Biochemist: Let me set out the two chains first, with residues numbered straight along each one rather than by an antibody scheme. The target is a YggU family protein from Blumeria, and the binder is a nanobody.

Target sequence: MFTTPYRKISAIKYIGNRILLQCQIKTGVAMVRSGIISVSDDQVKIGVIAQPRDSEANSEVCRVLSELFKCPMSDVEIVRGHKSRVKRLAIMQIGVKWGDNVEKITTEIRNKLEQAVNK

Starting nanobody sequence: QVQLVESGGGSAQPGGSLRLSCAVSGSIDNLQFVGWFRQAPGKQRELVARINAVLNLINYADSVKGRFTISRDNGWNTVYLQSNSLKPEDSAVYYCNVIALGPGLRGNDEYWGQGTQVTVSS

Folding the sequences together gives this model.
Amino acid sequence: MFTTPYRKISAIKYIGNRILLQCQIKTGVAMVRSGIISVSDDQVKIGVIAQPRDSEANSEVCRVLSELFKCPMSDVEIVRGHKSRVKRLAIMQIGVKWGDNVEKITTEIRNKLEQAVNK
Amino acid sequence: QVQLVESGGGSAQPGGSLRLSCAVSGSIDNLQFVGWFRQAPGKQRELVARINAVLNLINYADSVKGRFTISRDNGWNTVYLQSNSLKPEDSAVYYCNVIALGPGLRGNDEYWGQGTQVTVSS
Repeated sequence: MFTTPYRKISAIKYIGNRILLQCQIKTGVAMVRSGIISVSDDQVKIGVIAQPRDSEANSEVCRVLSELFKCPMSDVEIVRGHKSRVKRLAIMQIGVKWGDNVEKITTEIRNKLEQAVNK
Repeated sequence: QVQLVESGGGSAQPGGSLRLSCAVSGSIDNLQFVGWFRQAPGKQRELVARINAVLNLINYADSVKGRFTISRDNGWNTVYLQSNSLKPEDSAVYYCNVIALGPGLRGNDEYWGQGTQVTVSS
């Protein structure tokens, strides 16, 4: 065994009726620039108005995603990285049995995020 | 307040078709899901078809796949269920259902119509 297993963290996963997003948070942005900044293969970059170390940053991130996915704030949870600019977010999707086509579901999630880039 | 009124129910022969409509009145900001459920006497209400308005995904119950088609107009003022190749087991009251995000990003608001009867001869 001469190679370490390659492990890539995807920006978007759909599992167990949840959307999982790997996010990088940019703090201190202007109000008009808050929201989805970019979507790559391994992260979703989100801008928030809150300053570094401001407790409001987590609430802002959840609000951005709640509005985008039209779900209550209670359906959005920071599952990792509460005190980090690198966060994993979970969004509960109620009543979802969209079949076994995870690739199609992931594509639609990516499309929604990309449509929200720059407002 | 959102109100839902179904129409287009009635009697059909086996193999026939009916098109159900759901008129949506009121504000429908922040739509999450729109769908059709049905309930036959003595049975629990079951999902027939649902649109995820956020992700552009549609889910059908296995019993209606390939026979029923859910759709809507551009403004979400009307939701349709085109019901083809009808069978006696499709006989039920059909209900339109809407789920939308409530004010202030708090909770979901759920709306139901009064139902329309579909009866398929045996």

Where do they meet?

Structural biologist: The target offers a loop at Lys70, Cys71 and Pro72, a second loop from Gln93 to Trp98, and helix surfaces that include Arg63, Glu67, Ile105, Glu108, Ile109 and Lys112. In the nanobody's CDR1, Asn30 hydrogen-bonds to Lys70 and Phe33 touches Ile94 and Trp98. In CDR2, Arg50, Asn52, Leu57 and Asn59 gather around Trp98, while Val54 and Leu55 cover Phe69 and Lys112. In CDR3, Leu101 meets the Lys70 loop and Leu105 sits by Arg63, Glu67 and Met73. Every structure here is a computed model, and the binding calls derive from scores of those modelled interfaces, not from measurements. Whether any of these designs really binds is unknown.

Biochemist: The first mutant carries two CDR2 swaps, I51V and N52D. Ile51 only grazes Trp98, whereas Asn52 rests against it. What happens?

Structural biologist: The predicted effect is strongly negative, and the parent sequence stands. The model finds no dependable placement for the mutant, so there are no new contacts to read. One possible reason is that Asp52 brings a negative charge to a spot where a neutral side chain had met the aromatic Trp98. The pair can't be separated.

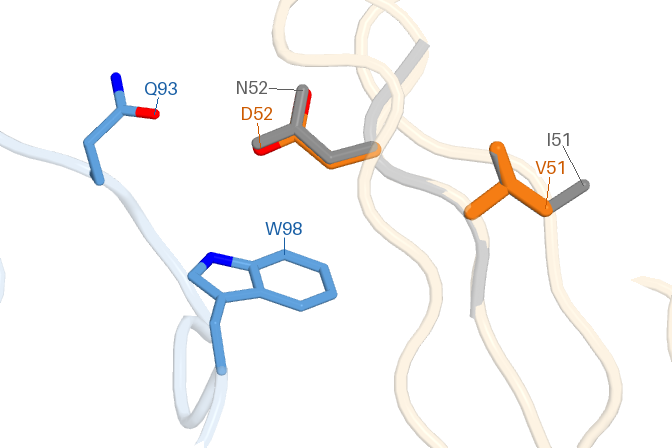
Nanobody swaps N52D and I51V laid onto the earlier pose, with old side chains gray, new ones orange, and target Gln93 and Trp98 blue. In every panel, a dashed line is a polar contact in that particular model; the text counts only contacts that most of the models share.

Biochemist: Next come three swaps: I58T in CDR2, and I99L and L105I in CDR3. Do these aliphatic positions tolerate new shapes?

Structural biologist: This mutant is predicted to impair binding, so the parent sequence is unchanged. Thr58 still only brushes Trp98. Leu99 loses the contact Ile99 had with Ile94. Ile105 keeps Glu67, Met73 and the backbone pairing with Met73, and reaches Pro72, but gives up Arg63. The lost contacts at 99 and 105 may both contribute; the model can't apportion blame.

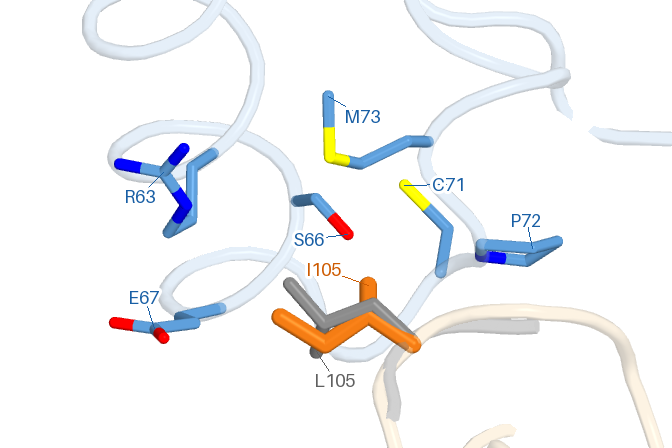
Nanobody swap L105I beside target Arg63, Ser66, Glu67, Cys71, Pro72 and Met73.

Biochemist: Now V54Q and N59P, both in CDR2. Val54 lies against Phe69, Lys70 and Lys112; Asn59 touches Lys97 and Trp98 and hydrogen-bonds to the Lys97 backbone.

Structural biologist: Affinity is expected to fall sharply, and the swaps are dropped. The modelled complex loses any reliable arrangement. Gln54 puts a polar amide where a small greasy side chain had met Phe69, which may be unfavorable. Pro59 changes the other end of the same loop, so neither swap can be singled out.

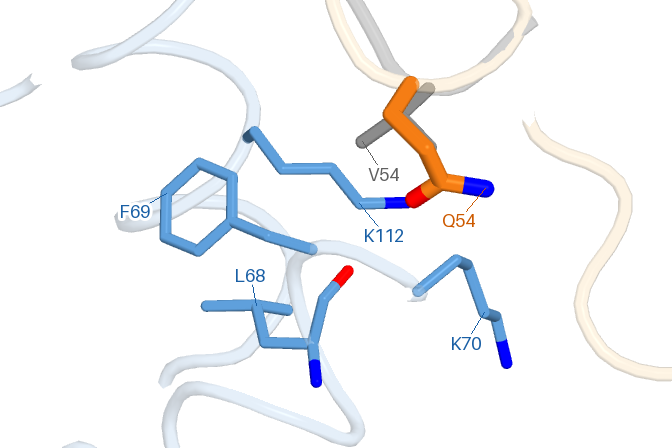
Nanobody swap V54Q laid onto the earlier pose, near target Leu68, Phe69, Lys70 and Lys112.

Biochemist: What about I51T with G107M? Ile51 lies at the edge of Trp98, and Gly107, in CDR3, lies at the edge of Pro72.

Structural biologist: Binding is predicted to improve, and both swaps carry forward into the parent sequence. Oddly, the direct contacts hardly change: Thr51 and Met107 remain marginal. Elsewhere, Gln32 now touches Cys71, while Asn59 loses its hydrogen bond to the Lys97 backbone. That exchange doesn't clearly explain the gain.

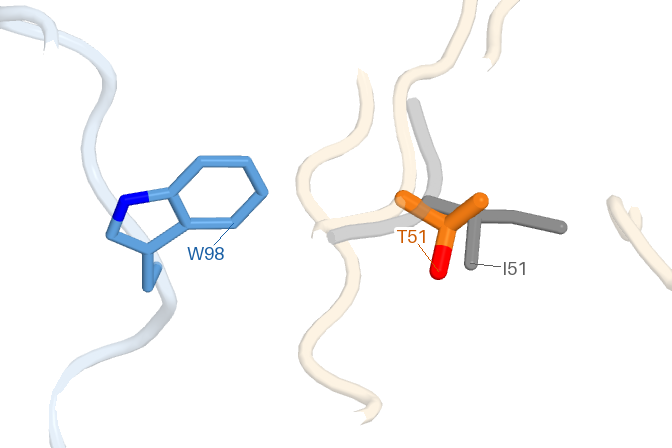
Nanobody swap I51T near target Trp98.

Biochemist: On that parent sequence, the next mutant has I28T in CDR1, T51I, which restores the original Ile, and L105Y in CDR3.

Structural biologist: The predicted effect is positive, so all three join the parent sequence; Met107 stays. Residue 28 has no lasting target contact before or after, and Ile51 still just grazes Trp98. Tyr105 keeps Leu105's neighbors, Arg63, Glu67 and Met73, along with the backbone pairing to Met73. Its larger aromatic surface may suit that mixed patch, though the gain belongs to the trio. Phe33 loses Ile94 here.

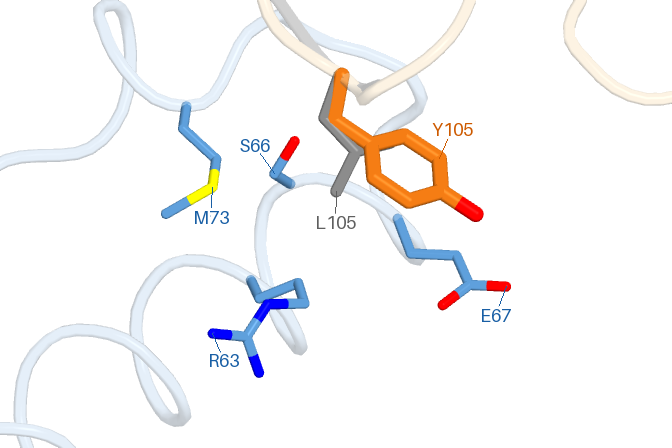
Nanobody swap L105Y beside target Arg63, Ser66, Glu67 and Met73.

Biochemist: Then Q32V in CDR1 and V54Y in CDR2. Gln32 sits on Lys70 and Cys71, and Val54 on Phe69, Lys70 and Lys112. Could more hydrophobic surface help?

Structural biologist: It is predicted to impair binding severely, and the parent sequence is kept. No trustworthy placement emerges. Tyr54 is much bulkier than Val54, so crowding is a reasonable suspicion, but Val32 also removes a polar side chain beside Lys70. The model doesn't say which matters more.

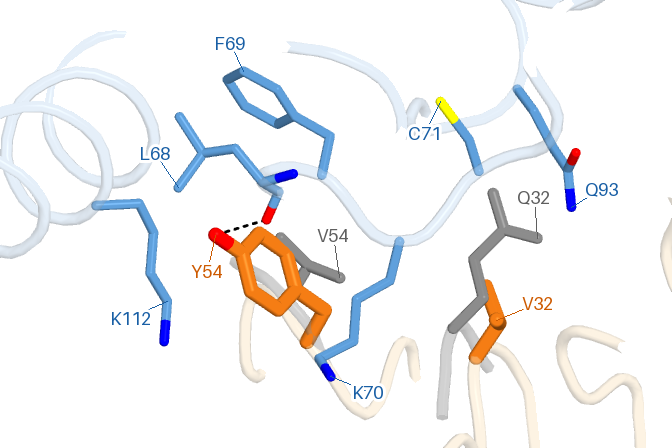
Nanobody swaps V54Y and Q32V laid near target Leu68, Phe69, Lys70, Cys71, Gln93 and Lys112.

Biochemist: Consider D29S in CDR1, I58A in CDR2 and Y105R in CDR3. Arg105 would face both Arg63 and Glu67.

Structural biologist: The mutant is expected to reduce affinity, and none of its swaps is retained. Arg105 does form a salt bridge with Glu67, but it also places like charge near Arg63 and loses Tyr105's contact with Met73. That trade may be a poor one. Ser29 preserves the backbone hydrogen bond to Lys70, and Ala58 still barely meets Trp98. Several contacts appear elsewhere, but Asn30 loses its hydrogen bond to Lys70.

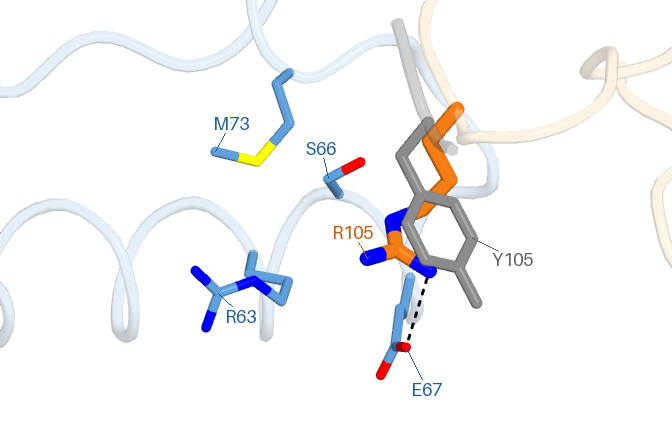
Nanobody swap Y105R beside target Arg63, Ser66, Glu67 and Met73.

Biochemist: D29S returns with different partners: N52K and Y105S. In the parent sequence, Asn52 hydrogen-bonds to Gln93 and touches Trp98.

Structural biologist: A large loss of affinity is expected, and the parent sequence survives intact. The predicted complex has no dependable geometry. Ser105 is too small to replace Tyr105's broad contact with Arg63, Glu67 and Met73, a plausible weakness. Lys52 adds a positive charge by Trp98 at the same time, so the cause stays shared.

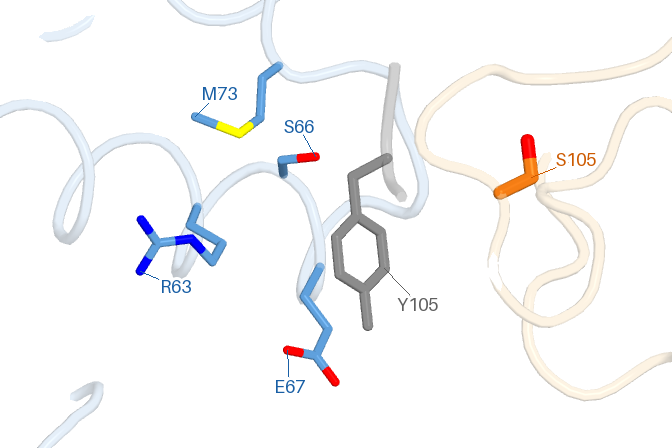
Nanobody swap Y105S laid onto the earlier pose, near target Arg63, Ser66, Glu67 and Met73.

Biochemist: How about L57W in CDR2 with L101V in CDR3? Leu57 touches Trp98, Ile105 and Glu108; Leu101 touches Lys70, Cys71 and Pro72.

Structural biologist: Binding is predicted to worsen, so neither is adopted. Trp57 finds plenty of partners, including Tyr14, Ile94, Lys97 and Ile109, plus a hydrogen bond to Glu108, but it leaves Trp98. Val101 keeps all of Leu101's contacts. Meanwhile Phe33 also loses Trp98, and Asn30 loses its hydrogen bond to Lys70. The bulky Trp may gain its own contacts at its neighbors' expense.

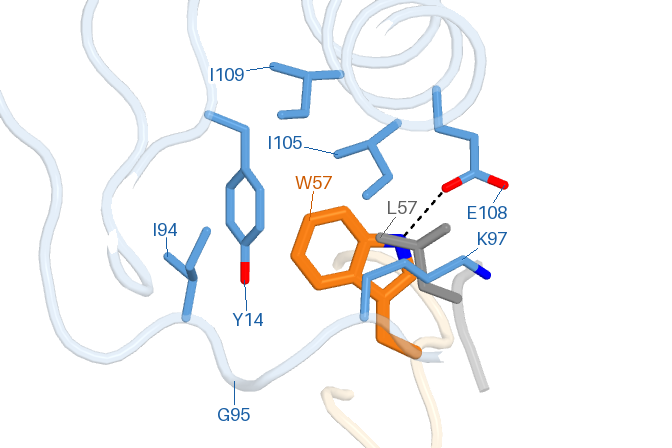
Nanobody swap L57W near target Tyr14, Ile94, Gly95, Lys97, Ile105, Glu108 and Ile109.

Biochemist: The next pair is L31F in CDR1, at the fringe of Lys70, and N52S in CDR2, against Trp98.

Structural biologist: This pair is predicted to improve binding, and both swaps enter the parent sequence. Phe31 stays at the fringe of Lys70. Ser52 gives up the hydrogen bond to Gln93 but keeps Trp98. Nearby, Arg50 exchanges its Trp98 contact for a hydrogen bond to the Gly95 backbone, and Phe33 gains Val96. Those gains may outweigh the lost bond, though the two swaps aren't tested apart.

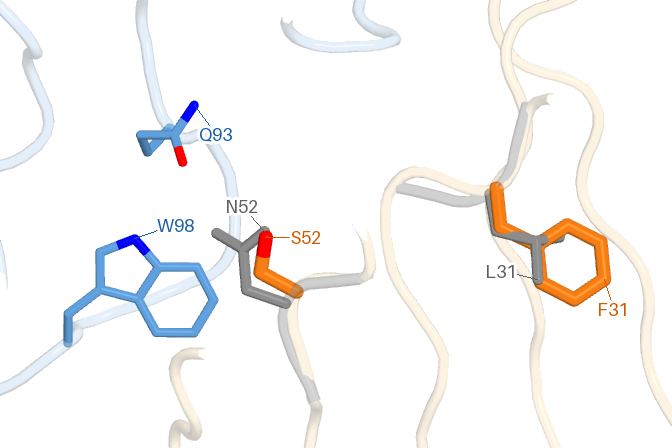
Nanobody swaps N52S and L31F near target Gln93 and Trp98.

Biochemist: With Ser52 now in place, what do F33I and S52L do together? Phe33 touches Val96 and Trp98.

Structural biologist: The predicted effect is strongly negative, and the parent sequence holds. Ile33 keeps Trp98 but loses Val96, and Leu52 still touches Trp98. Further off, Arg50 drops its hydrogen bond to the Gly95 backbone and Gln32 leaves Lys70 and Cys71. Loss of Phe33's aromatic ring may contribute, but so may the larger residue at 52.

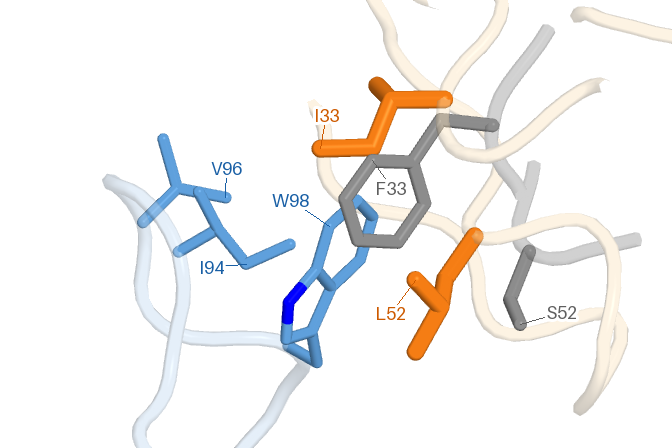
Nanobody swaps F33I and S52L near target Ile94, Val96 and Trp98.

Biochemist: Next, S52R and L57P, both in CDR2.

Structural biologist: Affinity is expected to drop heavily; both are rejected. Arg52 makes hydrogen bonds to Gln93 and to the backbone of Phe69 and Lys70, yet the whole nanobody shifts on the target. Pro57 loses Ile105 and Glu108, Phe33 loses Trp98, and Gln32 loses Lys70 and Cys71. New polar bonds apparently don't repay that disruption, whichever swap causes it.

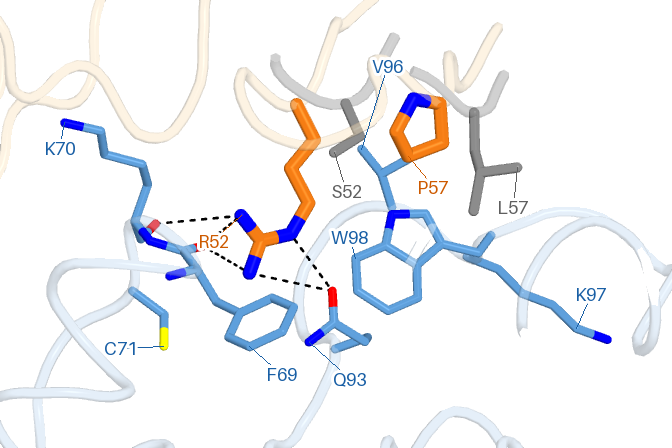
Nanobody swaps L57P and S52R near target Phe69, Lys70, Cys71, Gln93, Val96, Lys97 and Trp98.

Biochemist: L55F and L57I stay hydrophobic. Leu55 touches Phe69, Ile109 and Lys112. Is that gentler?

Structural biologist: No, it is predicted to impair binding badly, and the parent sequence remains. Phe55 actually adds Ile19 and Glu108, and Ile57 keeps all of Leu57's partners. The only listed loss is Asn59's contact with Lys97. These contacts don't account for so large a drop.

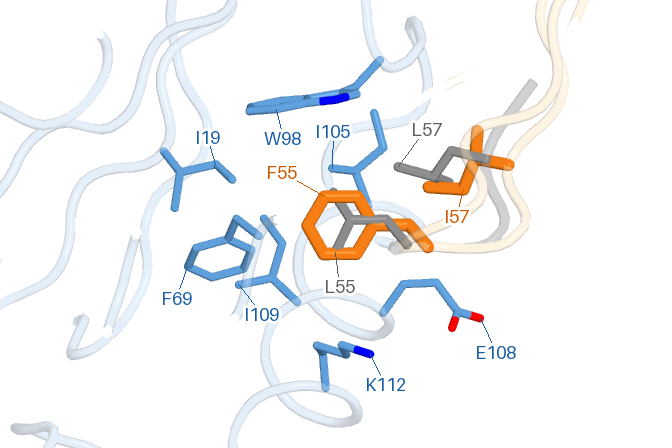
Nanobody swaps L55F and L57I near target Ile19, Phe69, Trp98, Ile105, Glu108, Ile109 and Lys112.

Biochemist: And D29R in CDR1 with L55Y in CDR2? Asp29 now lies at the margin of Lys70.

Structural biologist: A steep fall in affinity is expected, so neither swap is kept. The model can't place this mutant reliably. Arg29 replaces a negative charge with a positive one close to Lys70, a likely source of repulsion. Tyr55 also disturbs a hydrophobic site, leaving the responsibility unresolved.

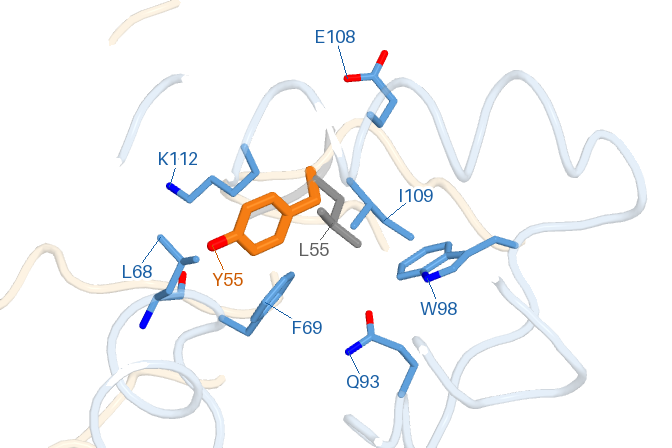
Nanobody swap L55Y laid onto the earlier pose, near target Leu68, Phe69, Gln93, Trp98, Glu108, Ile109 and Lys112.

Biochemist: Take R50Q and S52G, neighbors in CDR2. Arg50 hydrogen-bonds to the Gly95 backbone and touches Val96.

Structural biologist: The predicted effect is negative, and large. The parent sequence is retained. Gln50 makes only marginal contact with Gly95, Val96 and Trp98, and Gly52 is left at the edge of Trp98. The shorter, uncharged Gln may be unable to do Arg50's job, although Gly52 weakens the same area. Leu55 also loses Lys112, and Tyr105 loses Met73.

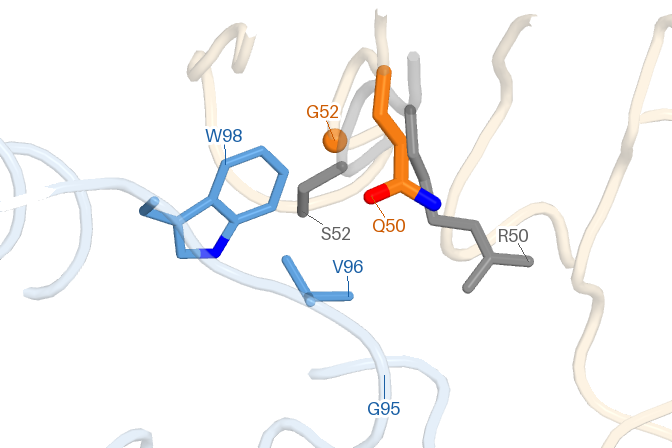
Nanobody swaps R50Q and S52G near target Gly95, Val96 and Trp98.

Biochemist: I58V and L101M look conservative. What follows?

Structural biologist: Even so, the mutant is expected to reduce affinity, and the parent sequence is unchanged. Val58 still just grazes Trp98, and Met101 keeps Lys70, Cys71 and Pro72. The visible change is at Tyr105, which turns to Lys70 and loses Arg63 and Met73. That may matter, but the contacts don't show which swap triggers it.

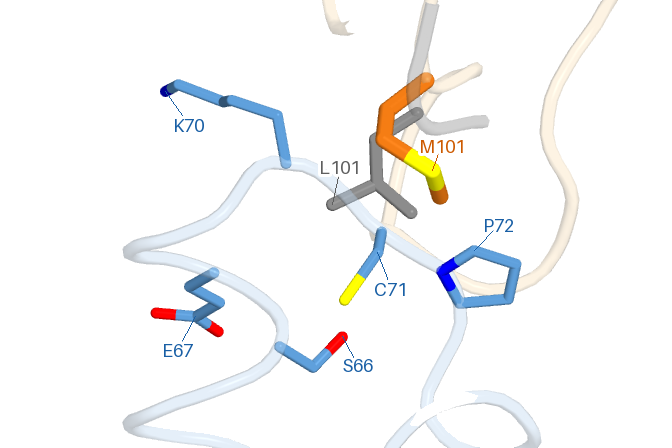
Nanobody swap L101M near target Ser66, Glu67, Lys70, Cys71 and Pro72.

Biochemist: Now Q32R in CDR1 with N56D in CDR2. Asn56 sits at the edge of Glu108.

Structural biologist: Binding is predicted to suffer greatly, and both are discarded. Arg32 gains a salt bridge with Asp75 and a hydrogen bond to the Lys70 backbone while keeping Lys70 and Cys71. Asp56 loses its marginal contact, perhaps because its charge matches Glu108's. Asn30 and Arg50 also lose their hydrogen bonds to Lys70 and the Gly95 backbone. The new salt bridge doesn't rescue the prediction.

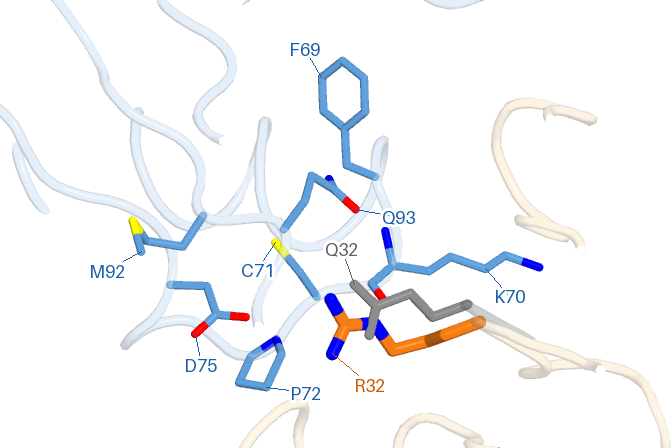
Nanobody swap Q32R near target Phe69, Lys70, Cys71, Pro72, Asp75, Met92 and Gln93.

Biochemist: What of R50F in CDR2 with N108E in CDR3? Asn108 rests on Pro72.

Structural biologist: This mutant is predicted to impair binding strongly, so the parent sequence stays. No reliable placement survives. Phe50 cannot supply Arg50's hydrogen bond to the Gly95 backbone, a reasonable suspect. Glu108 introduces a charge beside Pro72, so its share is unknown.

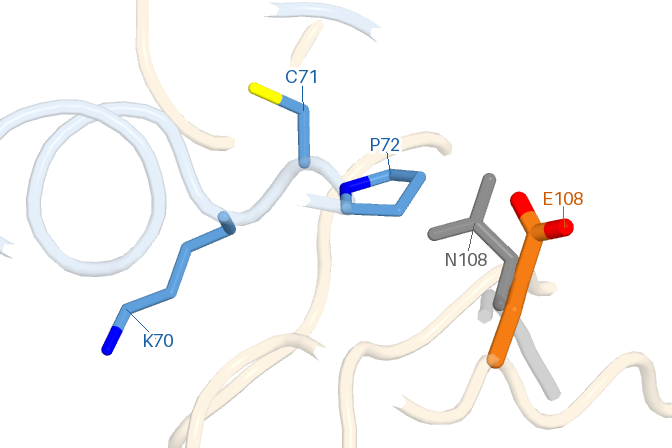
Nanobody swap N108E laid onto the earlier pose, near target Lys70, Cys71 and Pro72.

Biochemist: Which design stands at the end?

Structural biologist: The parent sequence with I28T, L31F, N52S, L105Y and G107M is the overall best, and its predicted binding is far better than the starting nanobody's.

Final nanobody sequence: QVQLVESGGGSAQPGGSLRLSCAVSGSTDNFQFVGWFRQAPGKQRELVARISAVLNLINYADSVKGRFTISRDNGWNTVYLQSNSLKPEDSAVYYCNVIALGPGYRMNDEYWGQGTQVTVSS

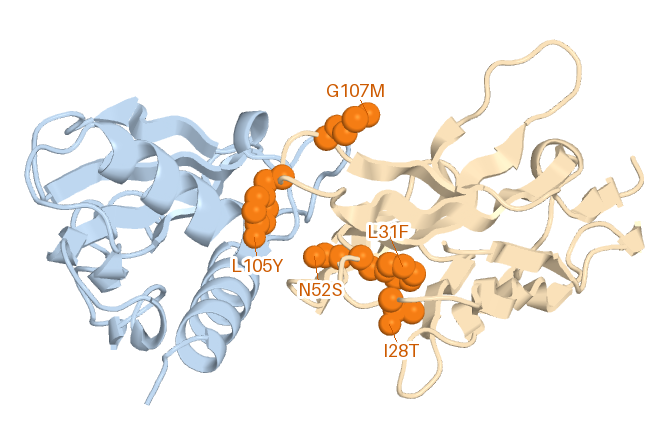
The whole final complex, with the target pale blue, the nanobody pale orange, and side chains that differ from the start shown as orange spheres.

Biochemist: So what does this target want from a binder?

Structural biologist: Around Trp98 and the Gly95 loop, the predictions favor Phe33, Arg50, a small neutral residue at 52, and Leu57. Ser52 is in the best design; Asp, Lys, Arg, Leu and Gly there all appear in losing mutants. Arg50 offers a hydrogen bond that neither Gln nor Phe reproduces in the models.

Against Phe69 and the helix near Lys112, they favor compact aliphatic side chains: Val54 and Leu55. Larger aromatic replacements accompany large predicted losses, even when Phe55 adds contacts. At the Lys70 loop, Gln32 and Leu101 remain the preferred choices, with Asn30 and Asn108 in support. By Arg63, Glu67 and Met73, Tyr105 is favored over the Leu, Ile, Arg and Ser versions, though always with other swaps alongside.

Biochemist: And what should a designer avoid?

Structural biologist: The predictions caution against adding charge at 29, 32, 52, 105 or 108, against proline at 57 or 59, and against judging a swap by its contact count. A new salt bridge or a larger footprint can come with losses elsewhere. Because every mutant combines swaps, these are leanings, not proven single-residue rules.